The binder, a nanobody, covered a largely hydrophobic surface formed by two helices and an adjoining loop, with charged residues around its rim. The target was an Asp23 family protein from Micrococcus terreus, or possibly one domain of it. All structures and binding effects here were model predictions, and experiments might show something different.

Target sequence: MTVTVDTPPLTSVDISSAWTTRMGRLARSASRAALVLPGVDAAEVQITGSPSAPVLHVDCAVRGADALDRVTERVTLSIVHSLEELIGVGFAERHITVRHVQLAC

Starting nanobody: EVQLVESGGGLVQPGGSLRLSCAASGRTFDDSSMGWYRQAPGKGRELVAGIHLLFGVTGYADSVKGRFTISRDNAKNTLYLQMNSLRPEDTAVYYCAFGEEITSSGDPLENAYWGQGTLVTVSS

Structure prediction before any mutation:
């Protein structure tokens, strides 16, 4: 009938798990933001590494080879910058791939 | 639920300007997107401009880049589209949209909310 929920006791383990969960949410939101960019058909973002040395992976599929440089620039100037502000730490590594794909019809 | 009410459409001469407004009310999510779509008679809907609410990333259709500017007033919960240097081919019903994905493909958005539309006519 009555349910009591206790706070977890281990903060260092909780911080690591909470960090991973938060990075997952941010990465999903960043992939959706990339879809706003003209020419982007698909985007996948992952944040790995550690809280003090995060590693960014971005893979965008674009229509038209002429969009390659434009999308790479916008991802770097907008999405990467915003992610670093939100997490409070610069990425130790950035792996950004923008690929041209041809889609049927 | 989210409700969207567009305003600001009308008749304007080529080279003129209009500012569309989209007042949003109800519950919204930080990681959602908003955008302006348009539909000319006999054509499909196309994305004109989009903005991601968390990241602030904007995107514009090539046909309007440099002439149209999307912006948001957080205090008024209102999305704007400033349309400058209007051309007859900009004539369309303009729709405000809110949803998890706003894409450049112009495909229908799952679970997107749409306004009623506001007509923009550019004619001499």
């Amino acid at each position: 009938m009555t349910v009591t929920v206790d706070t977890p006791p281990l903060t260092s383990v909780d911080i690591s798990s909470a960090w991973t969960t938060r990075m997952g949410r941010l990465a999903r939101s960043a992939s959706r933001a990339a879809l706003v960019l003209p020419g982007v058909d698909a985007a996948e973002v992952q944040i790995t590494g550690s809280p003090s040395a995060p590693v960014l992976h971005v893979d965008c599929a674009v229509r038209g080879a002429d969009a390659l440089d434009r999308v790479t620039e916008r991802v770097t100037l907008s999405i990467v910058h915003s992610l670093e502000e939100l997490i409070g730490v610069g990425f130790a590594e950035r792996h950004i791939t923008v690929r041209h794909v041809q889609l049927a019809c | 639920e989210v409700q969207l009410v567009e305003s600001g459409g009308g008749l304007v001469q080529p080279g003129g300007s209009l500012r569309l407004s989209c007042a949003a009310s109800g519950r919204t999510f930080d990681d959602s997107s908003m955008g302006w779509y348009r539909q000319a008679p006999g054509k499909g809907r196309e994305l004109v401009a989009g903005i991601h609410l968390l990241f602030g990333v904007t995107g514009y259709a090539d046909s309007v880049k440099g002439r149209f500017t999307i912006s948001r007033d957080n205090a008024k919960n209102t999305l704007y589209l400033q349309m400058n240097s209007l051309r007859p081919e900009d004539t369309a019903v303009y729709y405000c949209a809110f949803g998890e994905e706003i894409t450049s493909s112009g495909d229908p958005l799952e679970n997107a909310y749409w306004g009623q539309g506001t007509l923009v006519t550019v004619s001499s």

Numbering ran sequentially along each chain and followed no antibody scheme. At the start, the binder's CDR2 placed H52, F55 and V57 against the target's helices, with L54 at their edge. Binder D31 in CDR1 hydrogen-bonded to target S29, while E101 and T103 in CDR3 lay against target R32 and L35. Each step made changes to the parent sequence, the best design up to that point, and was compared with it.

Introducing S33L and L54I was predicted to lower binding sharply. In the parent, binder S33 in CDR1 had grazed target V36, and L54 had rested on target L86. The variant could not be placed reliably on the target. Crowding by the larger residue at 33 was plausible, but neither change was isolated, and both were dropped.

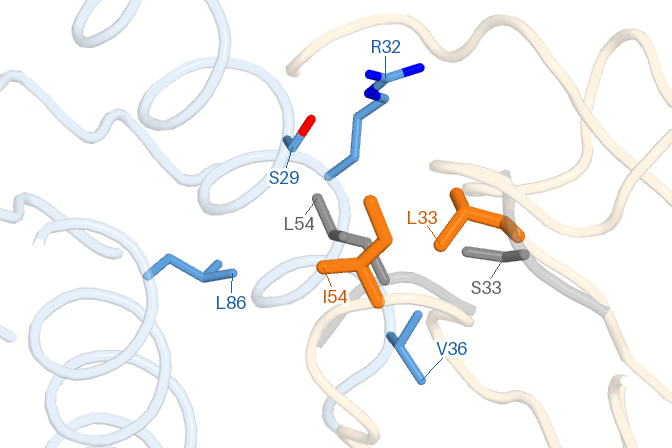
Binder changes S33L and L54I near target S29, R32, V36 and L86, with old side chains gray, new ones orange and target residues blue. Dashes in these pictures mark polar contacts in a single prediction; the discussion ignores those that don't recur across predictions.

The combination of I51F, L54R, G59L and E101R was rated as probably a far worse binder. No dependable pose emerged, and the set was discarded. Binder I51 and G59 had only skimmed target V36, so larger residues may not have fitted. Arginine also brought charge to a position facing target L86 and replaced a glutamate beside target R32, where it could have been repelled.

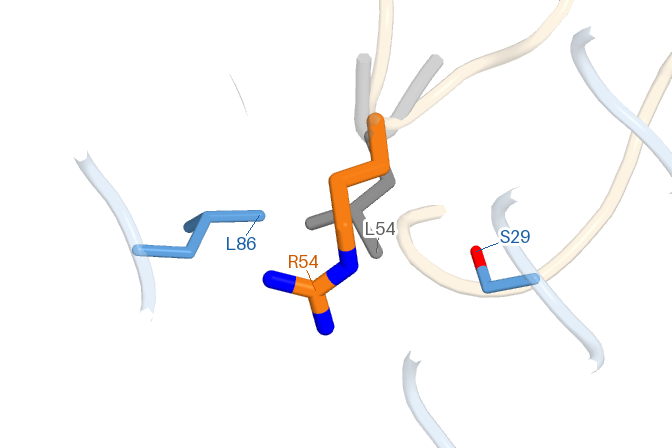
Binder change L54R near target S29 and L86.

With F55T and G59I, predicted binding deteriorated greatly against the parent sequence. Binder F55 had bridged both helices, touching target S29, A30, A33, S82 and L83. A small, polar threonine would probably have left that space underfilled, while isoleucine added bulk near target V36 and P38. The variant had no trustworthy pose to separate these explanations, and it was set aside.

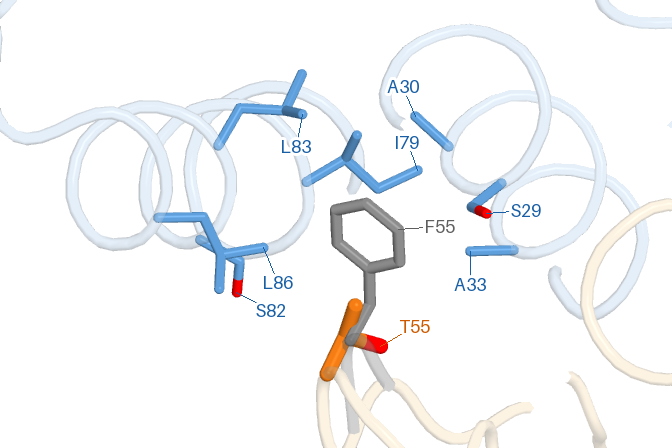
Binder change F55T, with the variant laid onto the earlier design's pose, among target S29, A30, A33, I79, S82, L83 and L86.

As long as S33D was included, the binder was expected to fall far short of the parent sequence. This change alone left the binding pose uncertain. Serine's contact with target V36 had been faint, so the likelier cost was putting a larger, charged group beside a hydrophobic residue. The serine stayed.

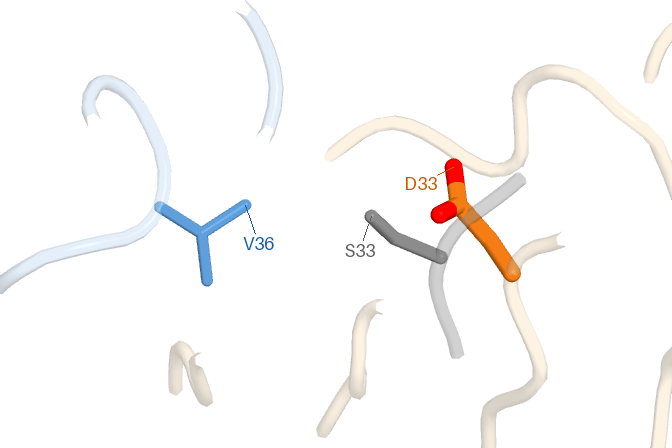
Binder change S33D beside target V36.

Introducing H52Y, L54M, S104I and S105A was predicted to weaken binding severely. Binder H52 had sat against target R32 and A33, and L54 against target L86. In CDR3, S104 had brushed the target's loop around P38, and S105 had just reached target R63. With no reliable pose for the variant, the loss could not be assigned to any one change, and none was kept.

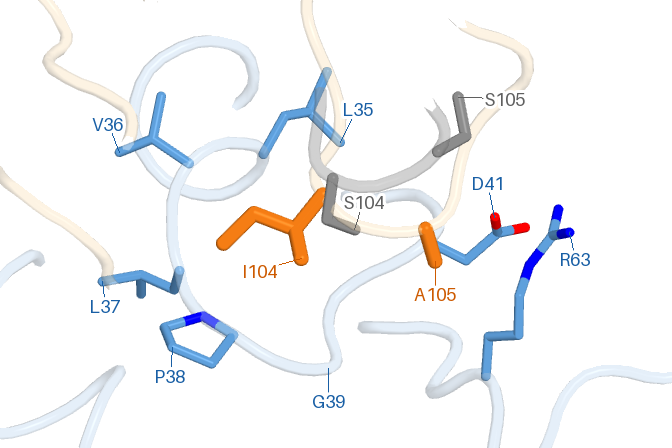
Binder changes S104I and S105A near target L35, V36, L37, P38, G39, D41 and R63.

L54F was rated as probably a worse binder. The phenylalanine kept leucine's contact with target L86 and also reached target L26, while binder D31 settled against target S29 and binder V57 against target S78. These added contacts did not explain the decline, and leucine was retained.

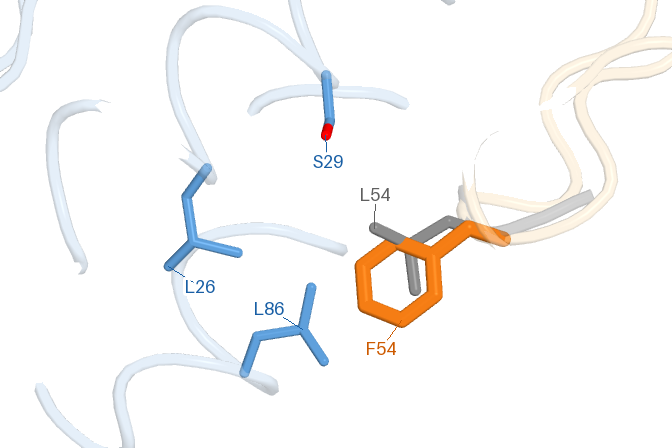
Binder change L54F near target L26, S29 and L86.

With D107R, predicted binding improved over the parent sequence. Neither the aspartate nor the arginine at this CDR3 position held a steady contact with the target, so direct contacts did not account for the gain. Reversing the charge may have suited the neighborhood of the acidic target D41. This variant became the parent sequence.

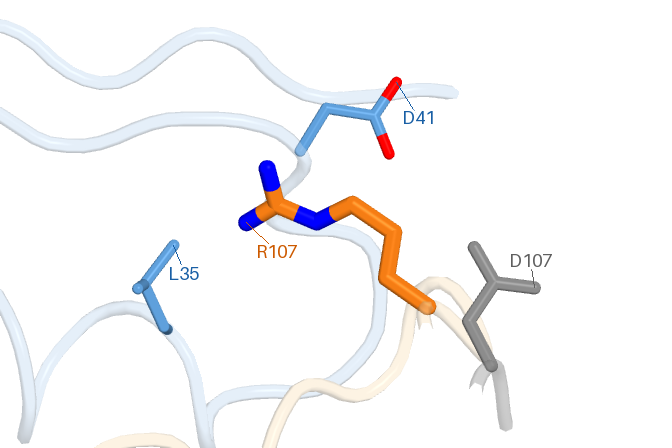
Binder change D107R near target L35 and D41.

As long as S33Q was included, the binder was expected to underperform the parent sequence. Where serine had grazed target V36, glutamine hydrogen-bonded to the backbone of target R32. However, binder E101 lost its contact with target L35, and binder S104 lost its hydrogen bond to the backbone of target G39. The longer side chain may have displaced CDR3, consistent with limited room at 33, and it was not adopted.

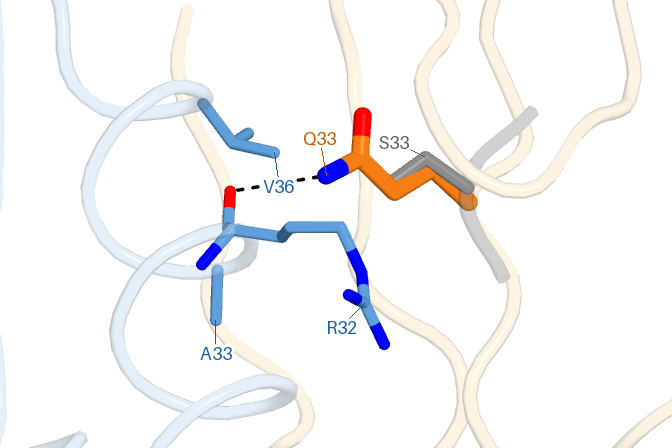
Binder change S33Q near target R32, A33 and V36.

Introducing F55Y and E100V was predicted to lower binding greatly. Tyrosine kept most of phenylalanine's contacts, traded target I79 for L86 and hydrogen-bonded to the backbone of target L26. Valine in CDR3 hardly reached target R32, with which E100 had formed a salt bridge. Binder D31 gained a bridge to that arginine, but binder T58 lost its backbone hydrogen bond to target R74. Either a hydroxyl in a hydrophobic hollow or poorer cover of the arginine could have been costly, and both changes were dropped.

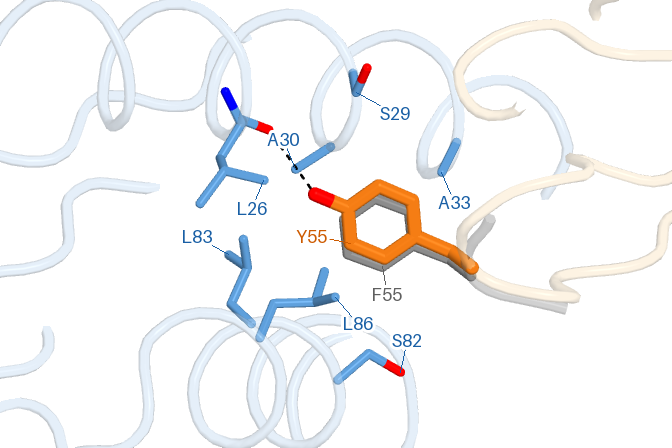
Binder change F55Y among target L26, S29, A30, A33, S82, L83 and L86.

The set G50H, F55V, V57A and S105R was rated as probably a much poorer binder. It gave no credible pose and was discarded. Binder F55 and V57 had together covered both helices and target L37, and shrinking both presumably removed much of that hydrophobic contact. Histidine also added bulk where binder G50 had skimmed target V36, whereas S105 had held no lasting contact.

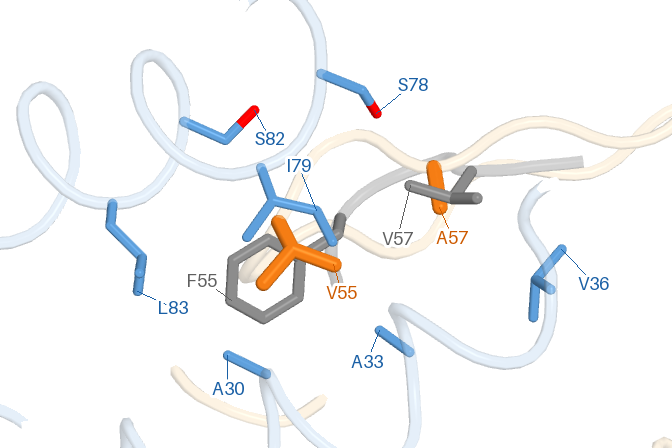
Binder changes F55V and V57A near target A30, A33, V36, S78, I79, S82 and L83.

With H52Y, predicted binding deteriorated sharply against the parent sequence. Histidine had hydrogen-bonded to the backbone of target S29 and lain against target R32 and A33. Tyrosine touched the same residues and still bonded to S29, but binder E100 lost its hold on target R32, the bond from binder T58 to target R74 disappeared, and binder K65 came near that like-charged arginine. The larger ring seemed to have shifted the interface, so histidine stayed.

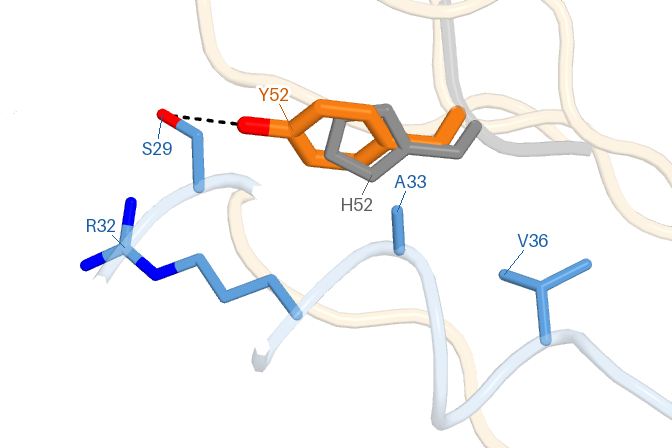
Binder change H52Y near target S29, R32, A33 and V36.

As long as H52F, F55L, V57Y and I102L were included, the binder was expected to trail the parent sequence badly. The variant could not be positioned with confidence and was set aside. It altered the CDR2 residues surrounding target A33, along with a CDR3 residue that had brushed target L35 and V36. Larger rings at 52 and 57 may have been hard to accommodate, but no change could be judged individually.

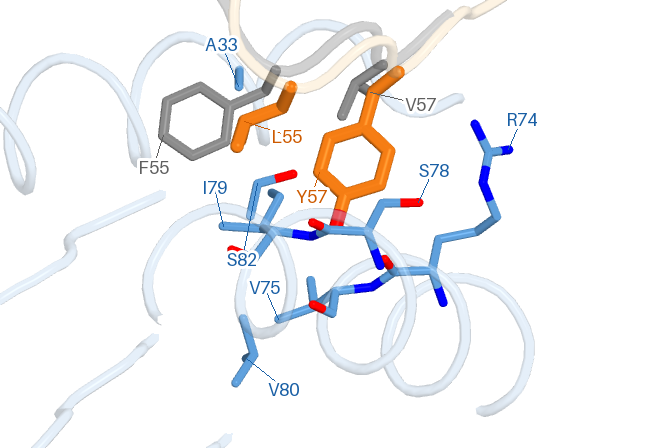
Binder changes F55L and V57Y, with the variant laid onto the earlier design's pose, near target A33, R74, V75, S78, I79, V80 and S82.

Introducing I102L and T103P was predicted to lower binding. Leucine grazed target L35 and V36 just as isoleucine had, while proline loosened threonine's contact with L35. Binder L54 left target L86, binder T58 lost its bond to target R74, and binder D62 approached the like-charged target D66. New contacts from binder D31 to target R32 and binder V57 to target S78 evidently did not compensate. Proline may have constrained CDR3 unfavorably, though it was not tested alone, and the pair was dropped.

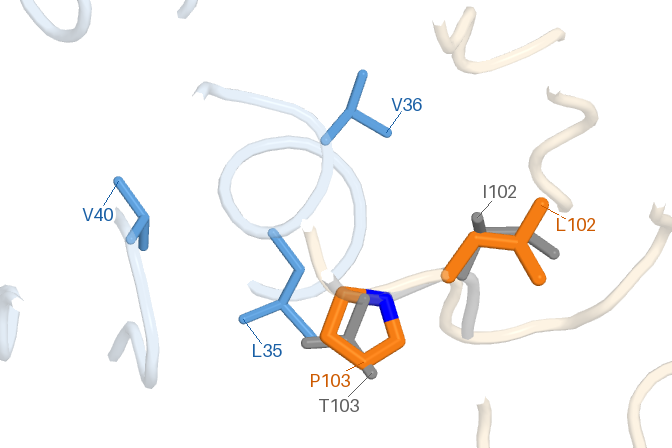
Binder changes I102L and T103P near target L35, V36 and V40.

The pair F55L and S104Y was rated as probably a better binder. Leucine stayed between the helices, exchanging target I79 for L86 and adding a backbone hydrogen bond to target S82. Tyrosine gave up serine's hydrogen bonds to the backbone of target L35, L37 and G39, and lay across target V36, L37 and P38. Binder D31 gained a salt bridge to target R32 and V57 reached target S78, although the bond to target R74 was lost and binder K65 drew near that arginine. Broader hydrophobic cover may have outweighed the lost bonds. Neither change could be credited alone, and both entered the parent sequence.

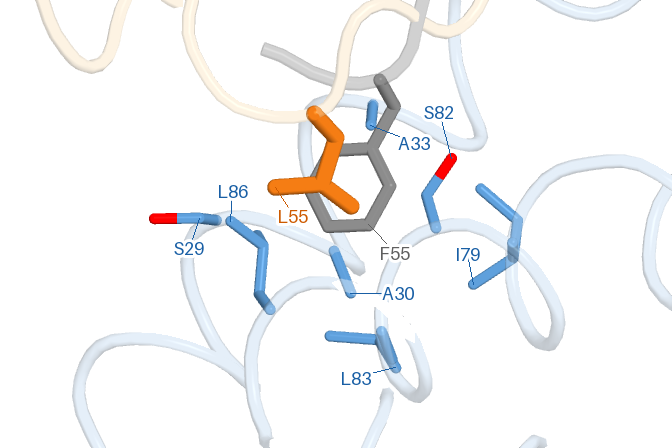
Binder change F55L among target S29, A30, A33, I79, S82, L83 and L86.

With L54H and T103W, predicted binding deteriorated against the parent sequence. Histidine, like leucine in this parent, only skimmed target L26, S29 and L86. Tryptophan sat more firmly on target L35 than threonine had, but binder V57 and Y104 both lost target V36, and Y104 also lost L37. The bulky ring may have gained its contact at their expense. Neither change was kept.

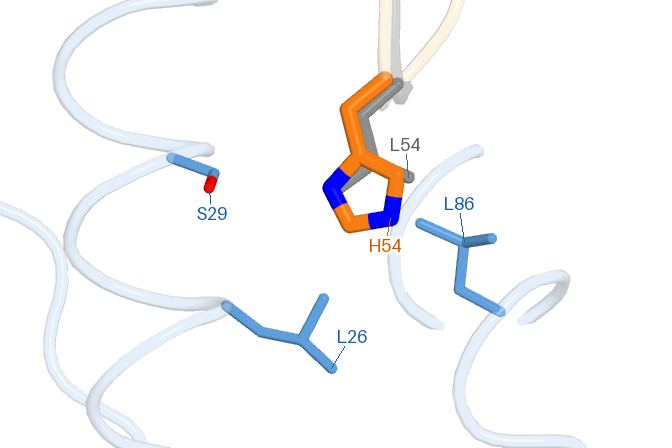
Binder change L54H near target L26, S29 and L86.

As long as V57I was included, the binder was expected to track the parent sequence closely. Isoleucine retained valine's contacts with target V36, L37, S78 and I79 and swapped target A33 for S82. This hydrophobic patch apparently accepted an extra carbon without rewarding it, so valine remained.

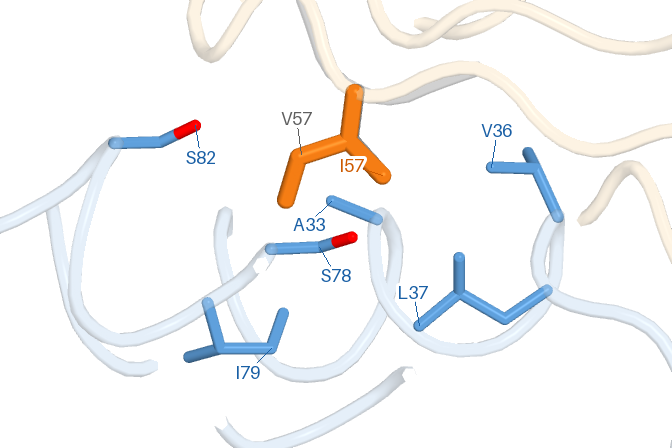
Binder change V57I near target A33, V36, L37, S78, I79 and S82.

Introducing G99A, E100W, E101Y and I102L in CDR3 was predicted to raise binding. Tryptophan lay against target R32 without glutamate's salt bridge, and tyrosine took over the contact with target L35. Position 99 still made no steady contact, and 102 still only brushed target L35 and V36. Binder Y104 gained a hydrogen bond to the backbone of V36, while binder H52 released target S29 and R32, and V57 left target A33. Aromatic rings can pair well with both arginine and leucine, which may explain the gain, but no change was isolated. All were carried into the parent sequence.

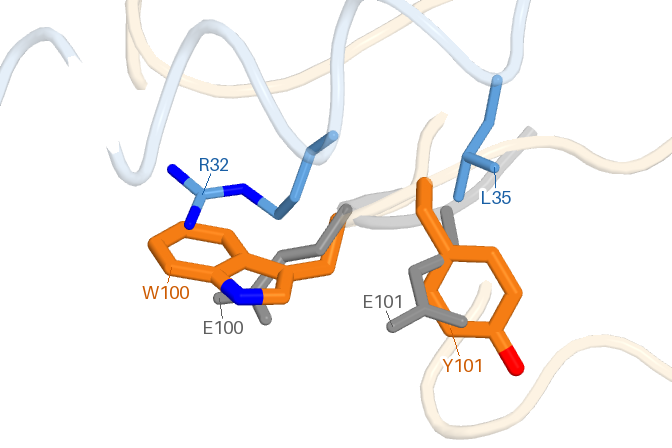
Binder changes E100W and E101Y near target R32 and L35.

G59V was rated as probably a far worse binder. Valine pressed on target V36, which glycine had only grazed, and binder Y104 lost both its side-chain contact and its hydrogen bond there. A new salt bridge from binder D30 to target R25 and the separation of binder D62 from target D66 did not make up for this. Glycine probably left room for the target's loop and CDR3 to meet, which also fitted the earlier losses with leucine and isoleucine at 59. It was retained.

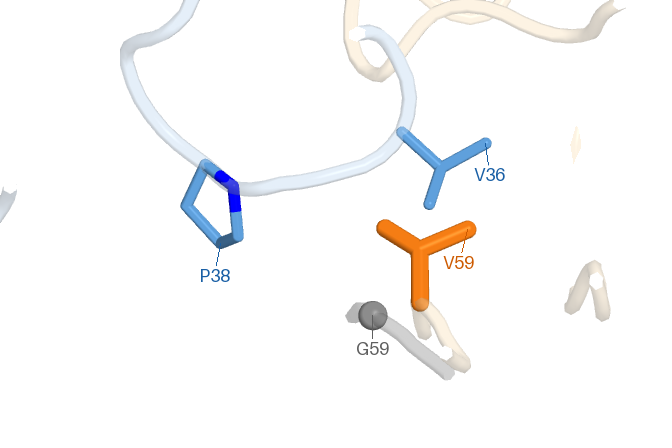
Binder change G59V near target V36 and P38.

The best design overall carried F55L, G99A, E100W, E101Y, I102L, S104Y and D107R. It had a confidently modelled interface, in which binder R107 formed a salt bridge with target D41, and it was predicted to bind far better than the starting nanobody.

Final nanobody: EVQLVESGGGLVQPGGSLRLSCAASGRTFDDSSMGWYRQAPGKGRELVAGIHLLLGVTGYADSVKGRFTISRDNAKNTLYLQMNSLRPEDTAVYYCAFAWYLTYSGRPLENAYWGQGTLVTVSS

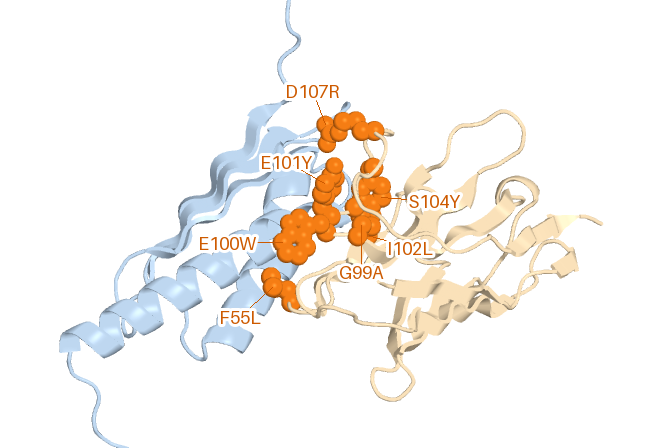
The whole final complex, with the target pale blue, the binder pale orange and the side chains that differ from the start as orange spheres.

The predictions favored a binder with well-fitted hydrophobic side chains in CDR2: leucine at 55 between target A30, A33, L83 and L86, and valine or isoleucine at 57 against target L37, S78 and I79. In CDR3 they favored aromatic residues at 100, 101 and 104, covering target R32, L35 and the stretch from V36 to P38, although these arrived only alongside other changes. Complementary charges completed the modelled interface, with binder D31 facing target R32 and binder R107 facing target D41.

The predictions also favored keeping serine at binder position 33, glycine at 59, histidine at 52 and leucine at 54. Added bulk or charge at 33, a side chain at 59 and larger rings at 52 or 54 were best avoided, and designs with threonine, valine or tyrosine at 55 or with a replacement for T103 also fared poorly, always in combination with other changes. Above all, a new contact was a poor bargain when it cost CDR3 its hold on target R32, L35 or V36.